# Substitutions in a minibinder against glycine cleavage system protein H

The target is glycine cleavage system protein H from Sporomusaceae.

Target sequence: MNETWTFPKELLYDGNRHWIQVQNGRARIGLTEYALELTGDVLYLSLPAVGTLLERGKSMGSLEAGKWIGRLEAPLSGTVSHVNETALQQPALINSEPYQHWLLEVVWTNEAEQQHLLSALEAAKQAEEWEENAQS

Starting minibinder: SREIYRKFEAWLSKVNFRGLSPEEGEKAVRQELLKFYMENPEIDDMLAGYSDAEQLAIARGIMQLAQEKPVLNQ

Here is the predicted structure of the unmutated complex.
């Protein structure tokens, strides 16, 4: 059986891949422990430049990991205000401390989108359902 | 996947790899593929029928082929 994944209660989630930390109209976005179990160790990471306009559901980056390569989908619309240069230079830190190493910070352009984000309990439940479906 | 490689090859033709060691060139190609994926949303449609494992294999095959081109060895 798979191990239980941690979803910190103070964060919001877009389902199974990203955590979102909201503060004063800004949001930091990172990868959940669950997502990183599915991708494996992050080898390379590409993120948009500061000033880029993100649209919810569209690309906000891409990564290559041991078991996965693909685009990262933005969980919310906003303007990129910061990119975590440490994570870009040392992507493996994301795996070791996923809730410490955010990817990027945005200034929200549509705060109503927060209504689509999940609590930690909801995210944990969704991860369990995903595991059951992937194993069937 | 041959179409994705041809598009990526065209993308790489715009990148200057001169002065890079073979190791630096390999890392640069990997980084460029990620940038290519991020900036070219039509790739999603081309990959839509493939599993995660298949998409990874396609990407690594593309990177291997691109790293064998003379432009990267200059």
């Amino acid at each position: 059986m798979n191990e239980t994944w941690t979803f910190p209660k103070e964060l919001l989630y877009d389902g199974n891949r990203h955590w979102i930390q909201v503060q004063n109209g800004r949001a930091r976005i990172g990868l959940t422990e669950y997502a990183l179990e599915l991708t494996g160790d992050v080898l390379y990471l590409s993120l948009p430049a500061v000033g880029t306009l993100l649209e919810r559901g569209k690309s906000m980056g891409s990564l290559e990991a041991g078991k996965w390569i693909g685009r990262l989908e933005a969980p919310l619309s906003g303007t990129v205000s910061h990119v975590n240069e440490t994570a870009l230079q040392q992507p493996a830190l994301i795996n070791s401390e996923p809730y410490q190493h955010w990817l990027l910070e945005v200034v929200w352009t549509n705060e109503a989108e927060q209504q689509h984000l999940l609590s930690a309990l909801e995210a944990a439940k969704q991860a369990e359902e995903w595991e059951e479906n992937a194993q069937s | 996947s041959r179409e994705i490689y041809r598009k990526f090859e065209a993308w790489l033709s715009k990148v200057n790899f001169r002065g890079l060691s073979p190791e630096e060139g390999e890392k640069a190609v990997r980084q460029e593929l990620l940038k290519f994926y991020m900036e070219n949303p039509e790739i999603d449609d081309m990959l839509a029928g493939y599993s995660d494992a298949e998409q990874l294999a396609i990407a690594r095959g593309i990177m291997q082929l691109a790293q064998e081109k003379p432009v990267l060895n200059q």

All structures and binding outcomes here are computed predictions, not laboratory measurements.

## Round 1

The binder's Lys27 changes to Gln and Leu34 to His. Lys27 rests on target Tyr44. Leu34 lies against target Tyr44, Leu45, Ser46, Ser62, Leu63, Glu64 and Ile69, with a backbone hydrogen bond to Ser62.

The pair is predicted to be very harmful, and no reliable complex emerges. A polar ring may fit poorly where leucine is so closely surrounded, though Gln27 could also contribute.

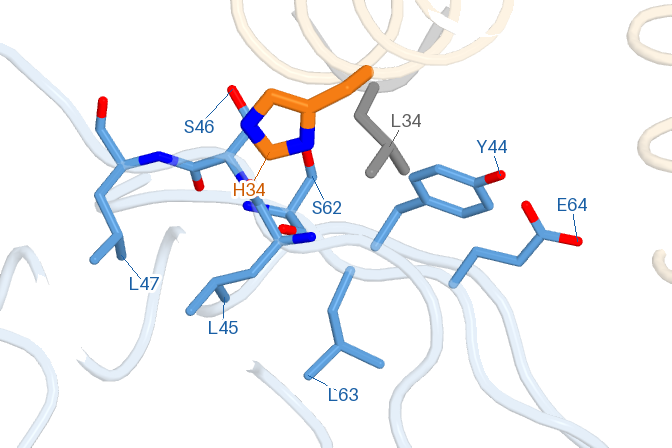
Leu34 to His, overlaid on the parent's pose near target Tyr44, Ser46 and Ser62, with the old side chain gray, the new one orange and target residues blue. The close-ups each come from a single predicted structure, whose polar contacts are dashed; some don't hold up in repeat predictions, and the text doesn't count them.

## Round 2

Binder Val15 changes to Ala and Tyr37 to Leu. Val15 sits in a loop without lasting target contact, while Tyr37, in helix 2, leans on target Ile69.

Predicted binding is stronger, and this variant becomes the parent sequence. Leu37 still meets Ile69, while binder Leu34 loses contact with target Glu64. A compact aliphatic side chain may suit the isoleucine better, but Ala15 could share the credit.

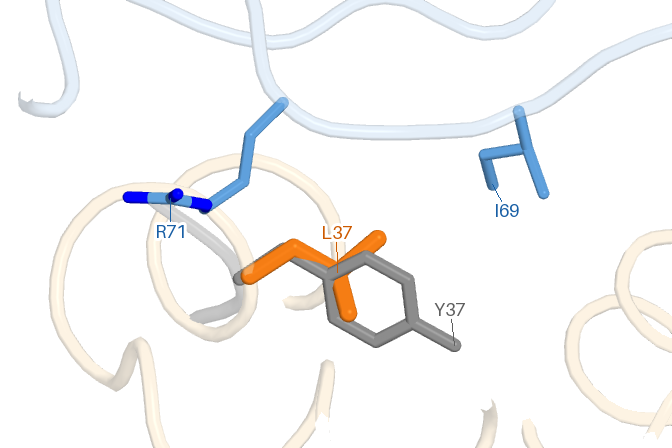
Tyr37 to Leu, with target Ile69 and Arg71.

## Round 3

Binder Glu39 changes to Asp in helix 2, and Pro70 to Phe in helix 4. Neither original residue touches the target consistently.

The predicted effect is strongly negative, with no dependable placement of the binder. The contacts offer no explanation.

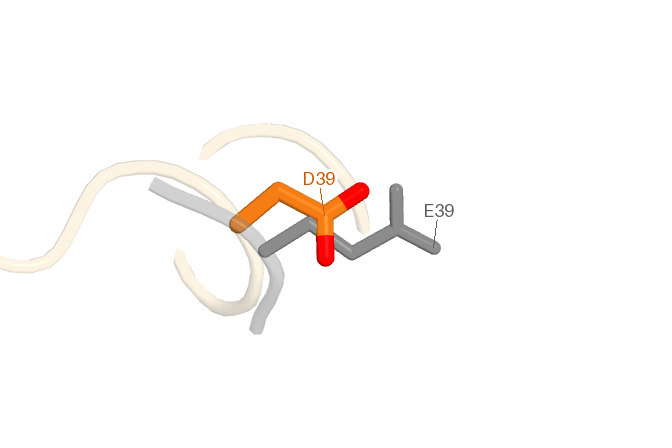
Glu39 to Asp, with no target residue near enough to draw.

## Round 4

The substitutions are binder Arg30 to Ile and Asp52 to Trp. Arg30 lies on target Tyr44 and forms a salt bridge with target Glu64, while Asp52 touches target Trp68.

This variant is far inferior by the score, and its position on the target is uncertain. Isoleucine cannot form the salt bridge, and a bulky tryptophan may crowd Trp68; either could be responsible.

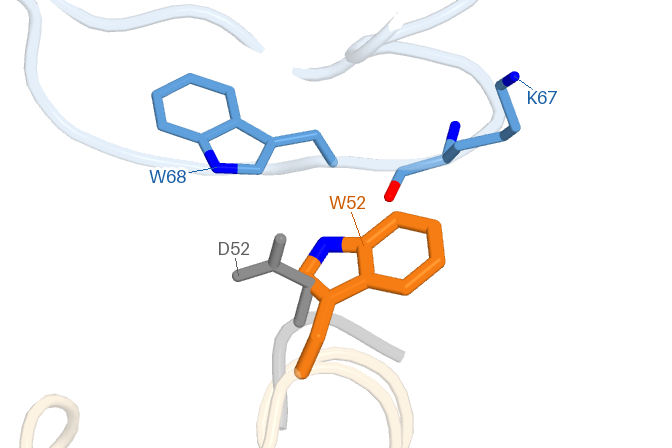
Asp52 to Trp, overlaid on the parent's pose beside target Lys67 and Trp68.

## Round 5

Binder Leu37 changes to Trp, Met38 to Tyr and Arg60 to Thr. Leu37 touches target Ile69. Met38 covers target Leu47, Pro48 and Gly61, with a backbone hydrogen bond to Ser59. Arg60 forms a salt bridge with target Glu64 and a hydrogen bond to the backbone of Ala65.

Together they are predicted to be highly deleterious, leaving no trustworthy binding geometry. Two large rings may overfill this stretch of the interface, and threonine lacks arginine's reach and charge.

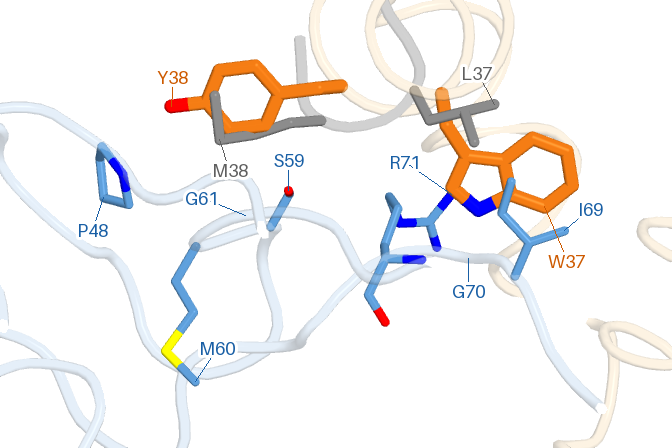
Met38 to Tyr and Leu37 to Trp, near target Pro48, Gly61 and Ile69.

## Round 6

In binder helix 4, Asp52 changes to Glu, Leu56 to Ile and Met63 to Phe. Asp52 meets target Trp68, Leu56 nestles against target Lys67 and Ile69, and Met63 just grazes target Glu64.

Predicted binding is much weaker, and the binder finds no convincing placement. Although each substitution preserves charge or hydrophobicity, shape changes: isoleucine, for example, branches nearer the backbone than leucine and may fit less well.

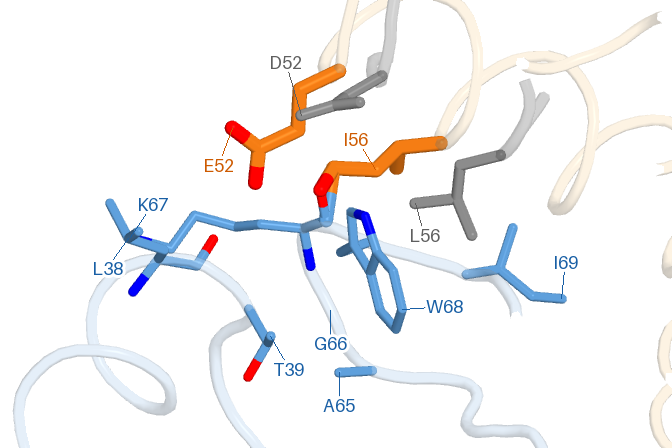
Leu56 to Ile and Asp52 to Glu, near target Lys67, Trp68 and Ile69.

## Round 7

Binder Leu34 changes to Arg and Arg60 to Ile. Leu34 spans the target strands carrying Tyr44 and Ser62, and Arg60 holds target Glu64 and Ala65.

The combination is predicted to be severely harmful, and the complex is poorly defined. It probably puts a charge into a tightly packed site while removing one that has a partner.

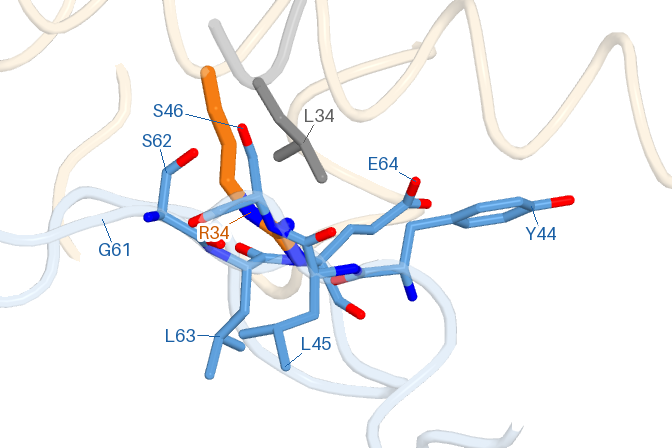
Leu34 to Arg, overlaid on the parent's pose near target Tyr44, Ser62 and Glu64.

## Round 8

Binder Arg30 changes to Glu and Leu56 to Ala. Arg30 contacts target Tyr44 and Glu64; Leu56 contacts target Lys67 and Ile69.

By the score, the result is greatly inferior, with no reliable docked structure. Glutamate would be expected to repel Glu64, and alanine may leave a gap beside Ile69.

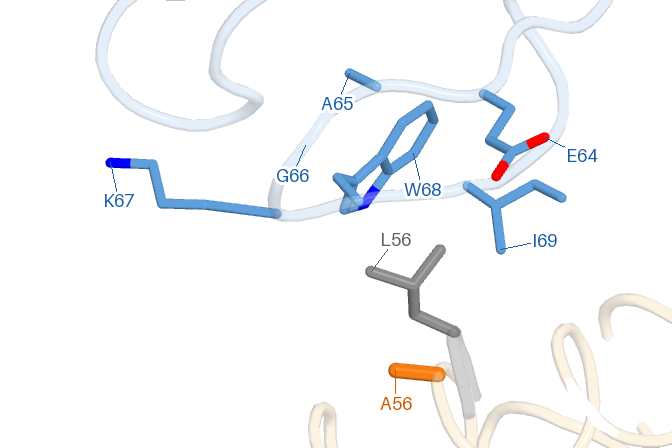
Leu56 to Ala, overlaid on the parent's pose near target Lys67 and Ile69.

## Round 9

This round takes binder Met38 to Phe and Arg60 to Met. Met38 sits by target Leu47, Pro48, Ser59 and Gly61, and Arg60 bonds to target Glu64 and Ala65.

A large negative effect is predicted. Phe38 lies instead against target Ser62, Ile69, Gly70 and Arg71, and Met60 only brushes Glu64. Binder Lys27 gains contacts with target Tyr44, Leu88 and Gln89, but binder Leu34 loses its hydrogen bond and Leu37 slips off Ile69. The binder appears to shift, and the new contacts seemingly cannot replace those lost.

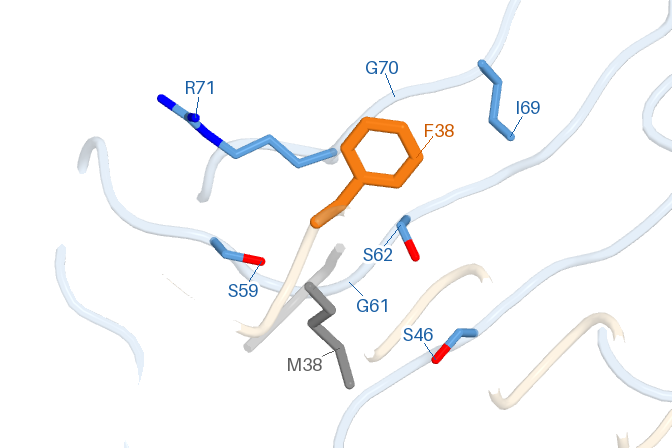
Met38 to Phe, with target Ser62, Ile69, Gly70 and Arg71.

## Round 10

Binder Lys27 changes to Gln, Leu34 to Ile and Lys35 to Arg. Lys27 now only skims target Tyr44, and Lys35 lightly touches target Ser46 and Ser62. Leu34 is closely packed among those residues and their neighbors.

The set is predicted to be very deleterious, yielding no credible complex. Position 34 may need leucine's particular shape as well as its hydrophobicity, though the other substitutions prevent a firm conclusion.

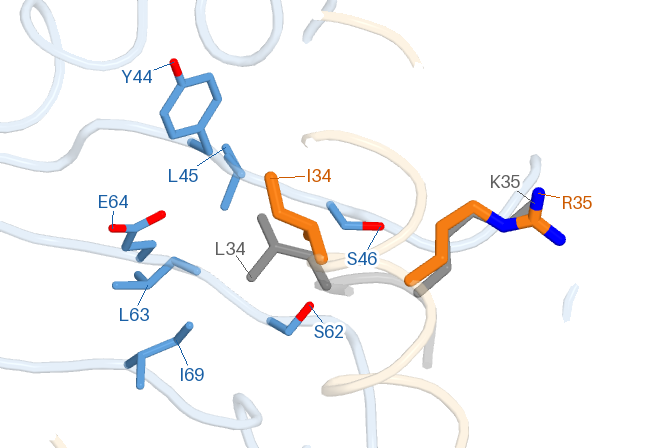
Leu34 to Ile and Lys35 to Arg, overlaid on the parent's pose near target Tyr44, Ser46 and Ser62.

## Round 11

Binder Ser21 changes to Thr and Leu33 to Phe. Ser21 is a loop residue with no persistent target contact, and Leu33, in helix 2, scarcely reaches target Ile69.

The pair is predicted to be beneficial, and both enter the parent sequence. Phe33 sits firmly against Ile69, while Thr21 stays clear of the target. The larger ring plausibly fills a nonpolar gap, although its effect is not separated from that of Thr21.

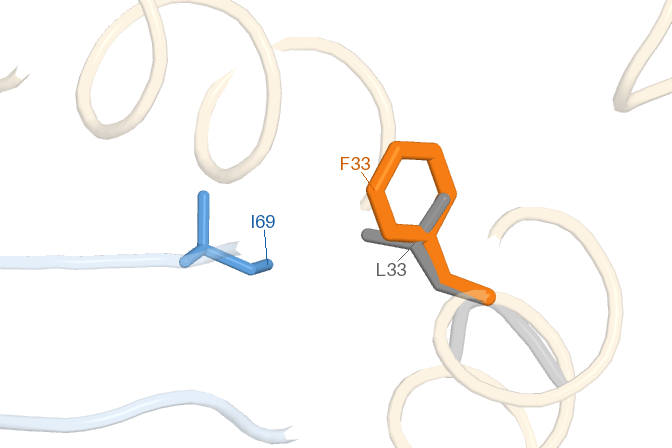
Leu33 to Phe, beside target Ile69.

## Round 12

Binder Phe33 returns to Leu, and Leu37 changes to Phe. Both current residues rest on target Ile69.

Predicted binding becomes far weaker, with no settled placement. The ring and the leucine are evidently not interchangeable. Since the starting design docks with Tyr37, a ring there is not ruled out, but it may fit less comfortably than leucine.

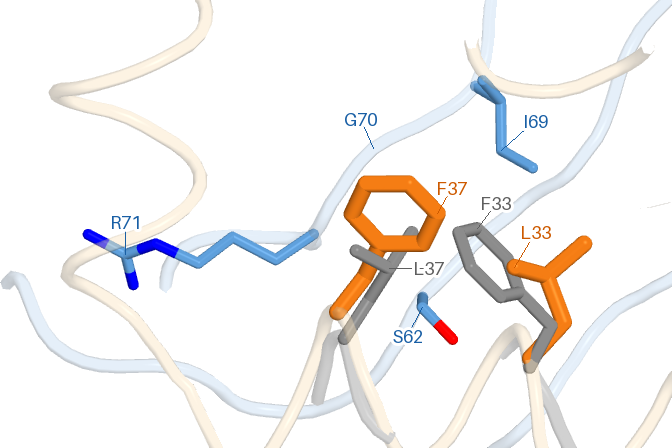
Leu37 to Phe and Phe33 to Leu, near target Ser62, Ile69 and Gly70.

## Round 13

Binder Leu56 changes to Gln and Arg60 to Tyr. Leu56 lies against target Lys67 and Ile69, while Arg60 engages target Glu64 and Ala65.

The variant is markedly inferior by the score. Gln56 touches Trp68 and hydrogen-bonds to the backbone of Ile69. Tyr60 meets Glu64 and Ile69 and keeps the Ala65 hydrogen bond, but cannot form a salt bridge. Binder Leu37 and Ala59 lose Ile69, although binder Met63 gains it. The added polar bond apparently does not make up for the lost charge pair and rearranged packing.

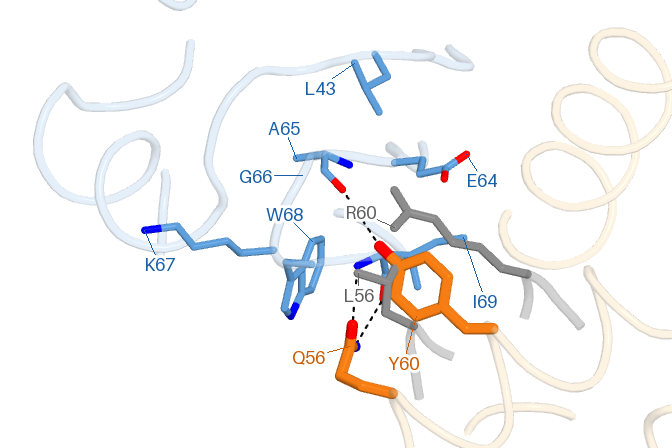
Arg60 to Tyr and Leu56 to Gln, near target Glu64, Ala65, Trp68 and Ile69.

## Round 14

The binder's Arg30 changes to Gln, Asp52 to Glu and Leu56 to Val. On the target, Arg30 touches Tyr44 and Glu64, Asp52 touches Trp68, and Leu56 touches Lys67 and Ile69.

Their predicted effect is sharply negative. Gln30 stays on Tyr44 and hydrogen-bonds to it, but the salt bridge is gone. Glu52 keeps Trp68, Val56 trades Lys67 and Ile69 for Trp68, and binder Met38 loses target Leu47. The missing charge and the shorter side chain at 56 are both plausible causes.

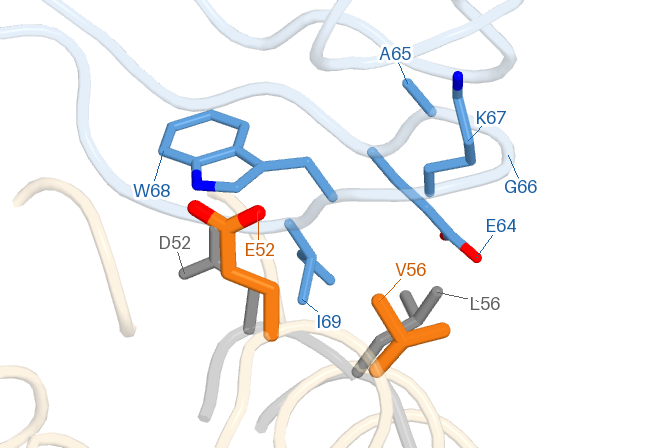
Leu56 to Val and Asp52 to Glu, with target Lys67, Trp68 and Ile69.

## Round 15

Binder Leu56 changes to Phe and Arg60 to Leu. Leu56 adjoins target Lys67 and Ile69, and Arg60 makes polar bonds with target Glu64 and Ala65.

These substitutions are predicted to be very harmful. Phe56 spreads across target Gly66 through Ile69, but Leu60 only grazes Glu64 and Ile69, and binder Leu37 loses Ile69. Broader contact at 56 seems unable to offset the loss of arginine's bonds, and the ring itself may disturb the fit.

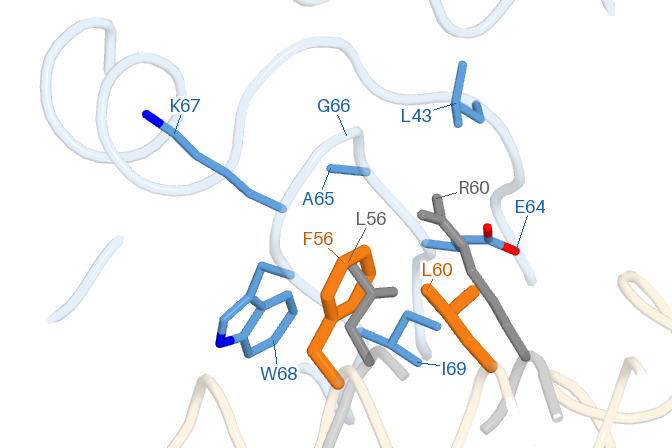
Leu56 to Phe and Arg60 to Leu, near target Glu64, Lys67, Trp68 and Ile69.

## Round 16

Binder Trp11 changes to Phe in helix 1, Glu39 to Asp and Pro70 to Phe. None of the three has a lasting contact with the target.

The set is predicted to be helpful and joins the parent sequence. The new residues also make no consistent target contact, but binder Pro41 now rests on target Arg71. An indirect adjustment of the binder's fold is possible. Asp39 and Phe70 fare badly in round 3, without Phe11, Thr21 and Phe33, so their effect appears to depend on the surrounding sequence.

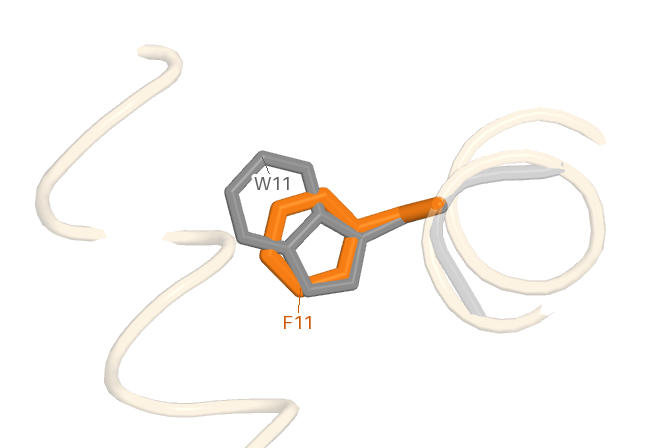
Trp11 to Phe, with no target residue within drawing range.

## Round 17

Binder Met38 changes to Leu and Asp44 to Asn. Met38 reaches target Leu47, Pro48, Ser59 and Gly61, while Asp44, in helix 3, forms a salt bridge with target Arg71.

Predicted binding is weaker. Leu38 retains only Gly61, Asn44 touches Arg71 without a salt bridge, and binder Pro41 loses Arg71. Methionine's flexible reach and aspartate's charge may both matter.

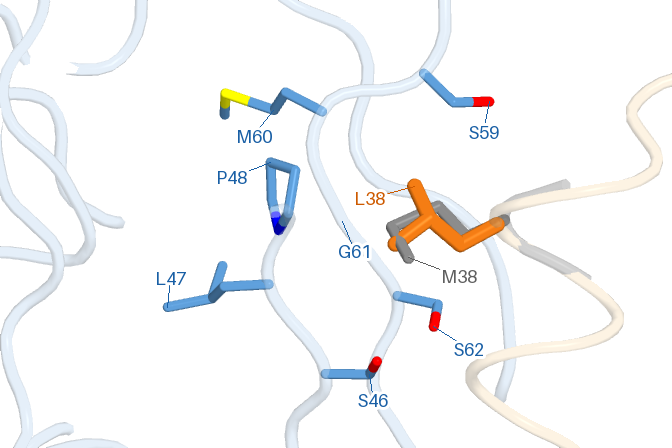
Met38 to Leu, with target Leu47, Pro48, Ser59 and Gly61.

## Round 18

Binder Met38 changes to Glu and Ala59 to Gln. Met38 covers the target patch around Leu47, Pro48 and Gly61, and Ala59 sits against target Ile69.

The pair is predicted to be strongly deleterious, and no dependable complex results. A carboxylate probably suits that largely nonpolar patch poorly, and glutamine may be too large for alanine's place.

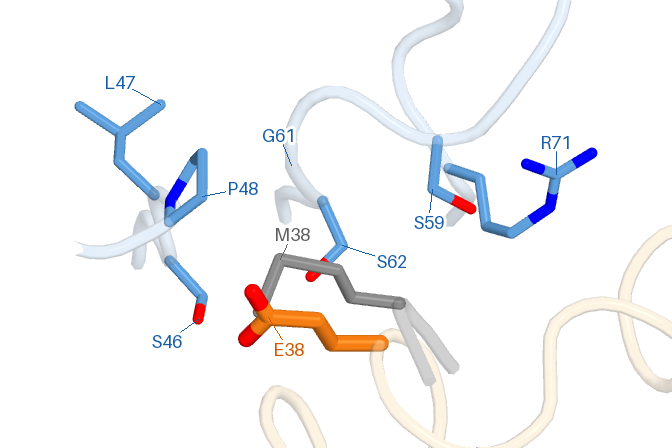
Met38 to Glu, overlaid on the parent's pose near target Leu47, Pro48 and Gly61.

## The resulting design

The best design is that of round 16. It carries Trp11 to Phe, Val15 to Ala, Ser21 to Thr, Leu33 to Phe, Tyr37 to Leu, Glu39 to Asp and Pro70 to Phe. It is far superior to the start by the score, and its interface is predicted with confidence.

Final sequence: SREIYRKFEAFLSKANFRGLTPEEGEKAVRQEFLKFLMDNPEIDDMLAGYSDAEQLAIARGIMQLAQEKFVLNQ

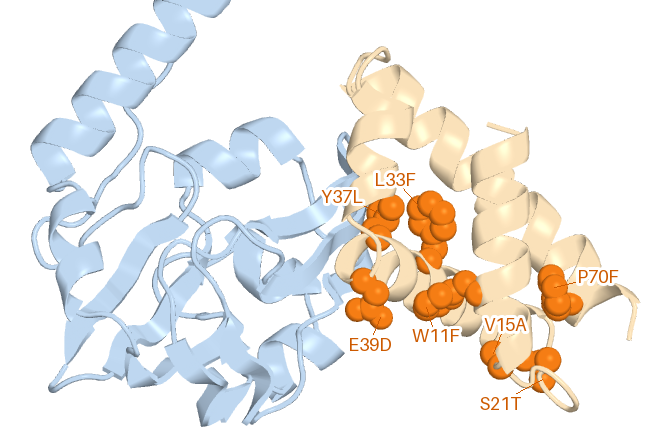
The whole final complex, with the target pale blue, the binder pale orange and side chains that differ from the start as orange spheres.

## What this target wants from a binder

The predictions favor a nonpolar cluster around target Ile69, made by binder Phe33, Leu34, Leu37, Leu56 and a small Ala59. They favor leucine at 34, spanning the target strands that carry Tyr44 and Ser62, and flexible methionine at 38, reaching target Leu47, Pro48 and Gly61.

Around that core, they favor complementary charges: binder Arg30 and Arg60 for target Glu64, and binder Asp44 for target Arg71. Binder Arg30 also covers target Tyr44, while binder Asp52 and Pro41 rest on target Trp68 and Arg71, respectively.

The predictions argue against removing those salt bridges, putting polar or charged groups into the core, or reshaping binder positions 34, 38 and 56, even with similar residues. Because every round combines substitutions, these preferences remain inferences, and positions away from the interface may matter too.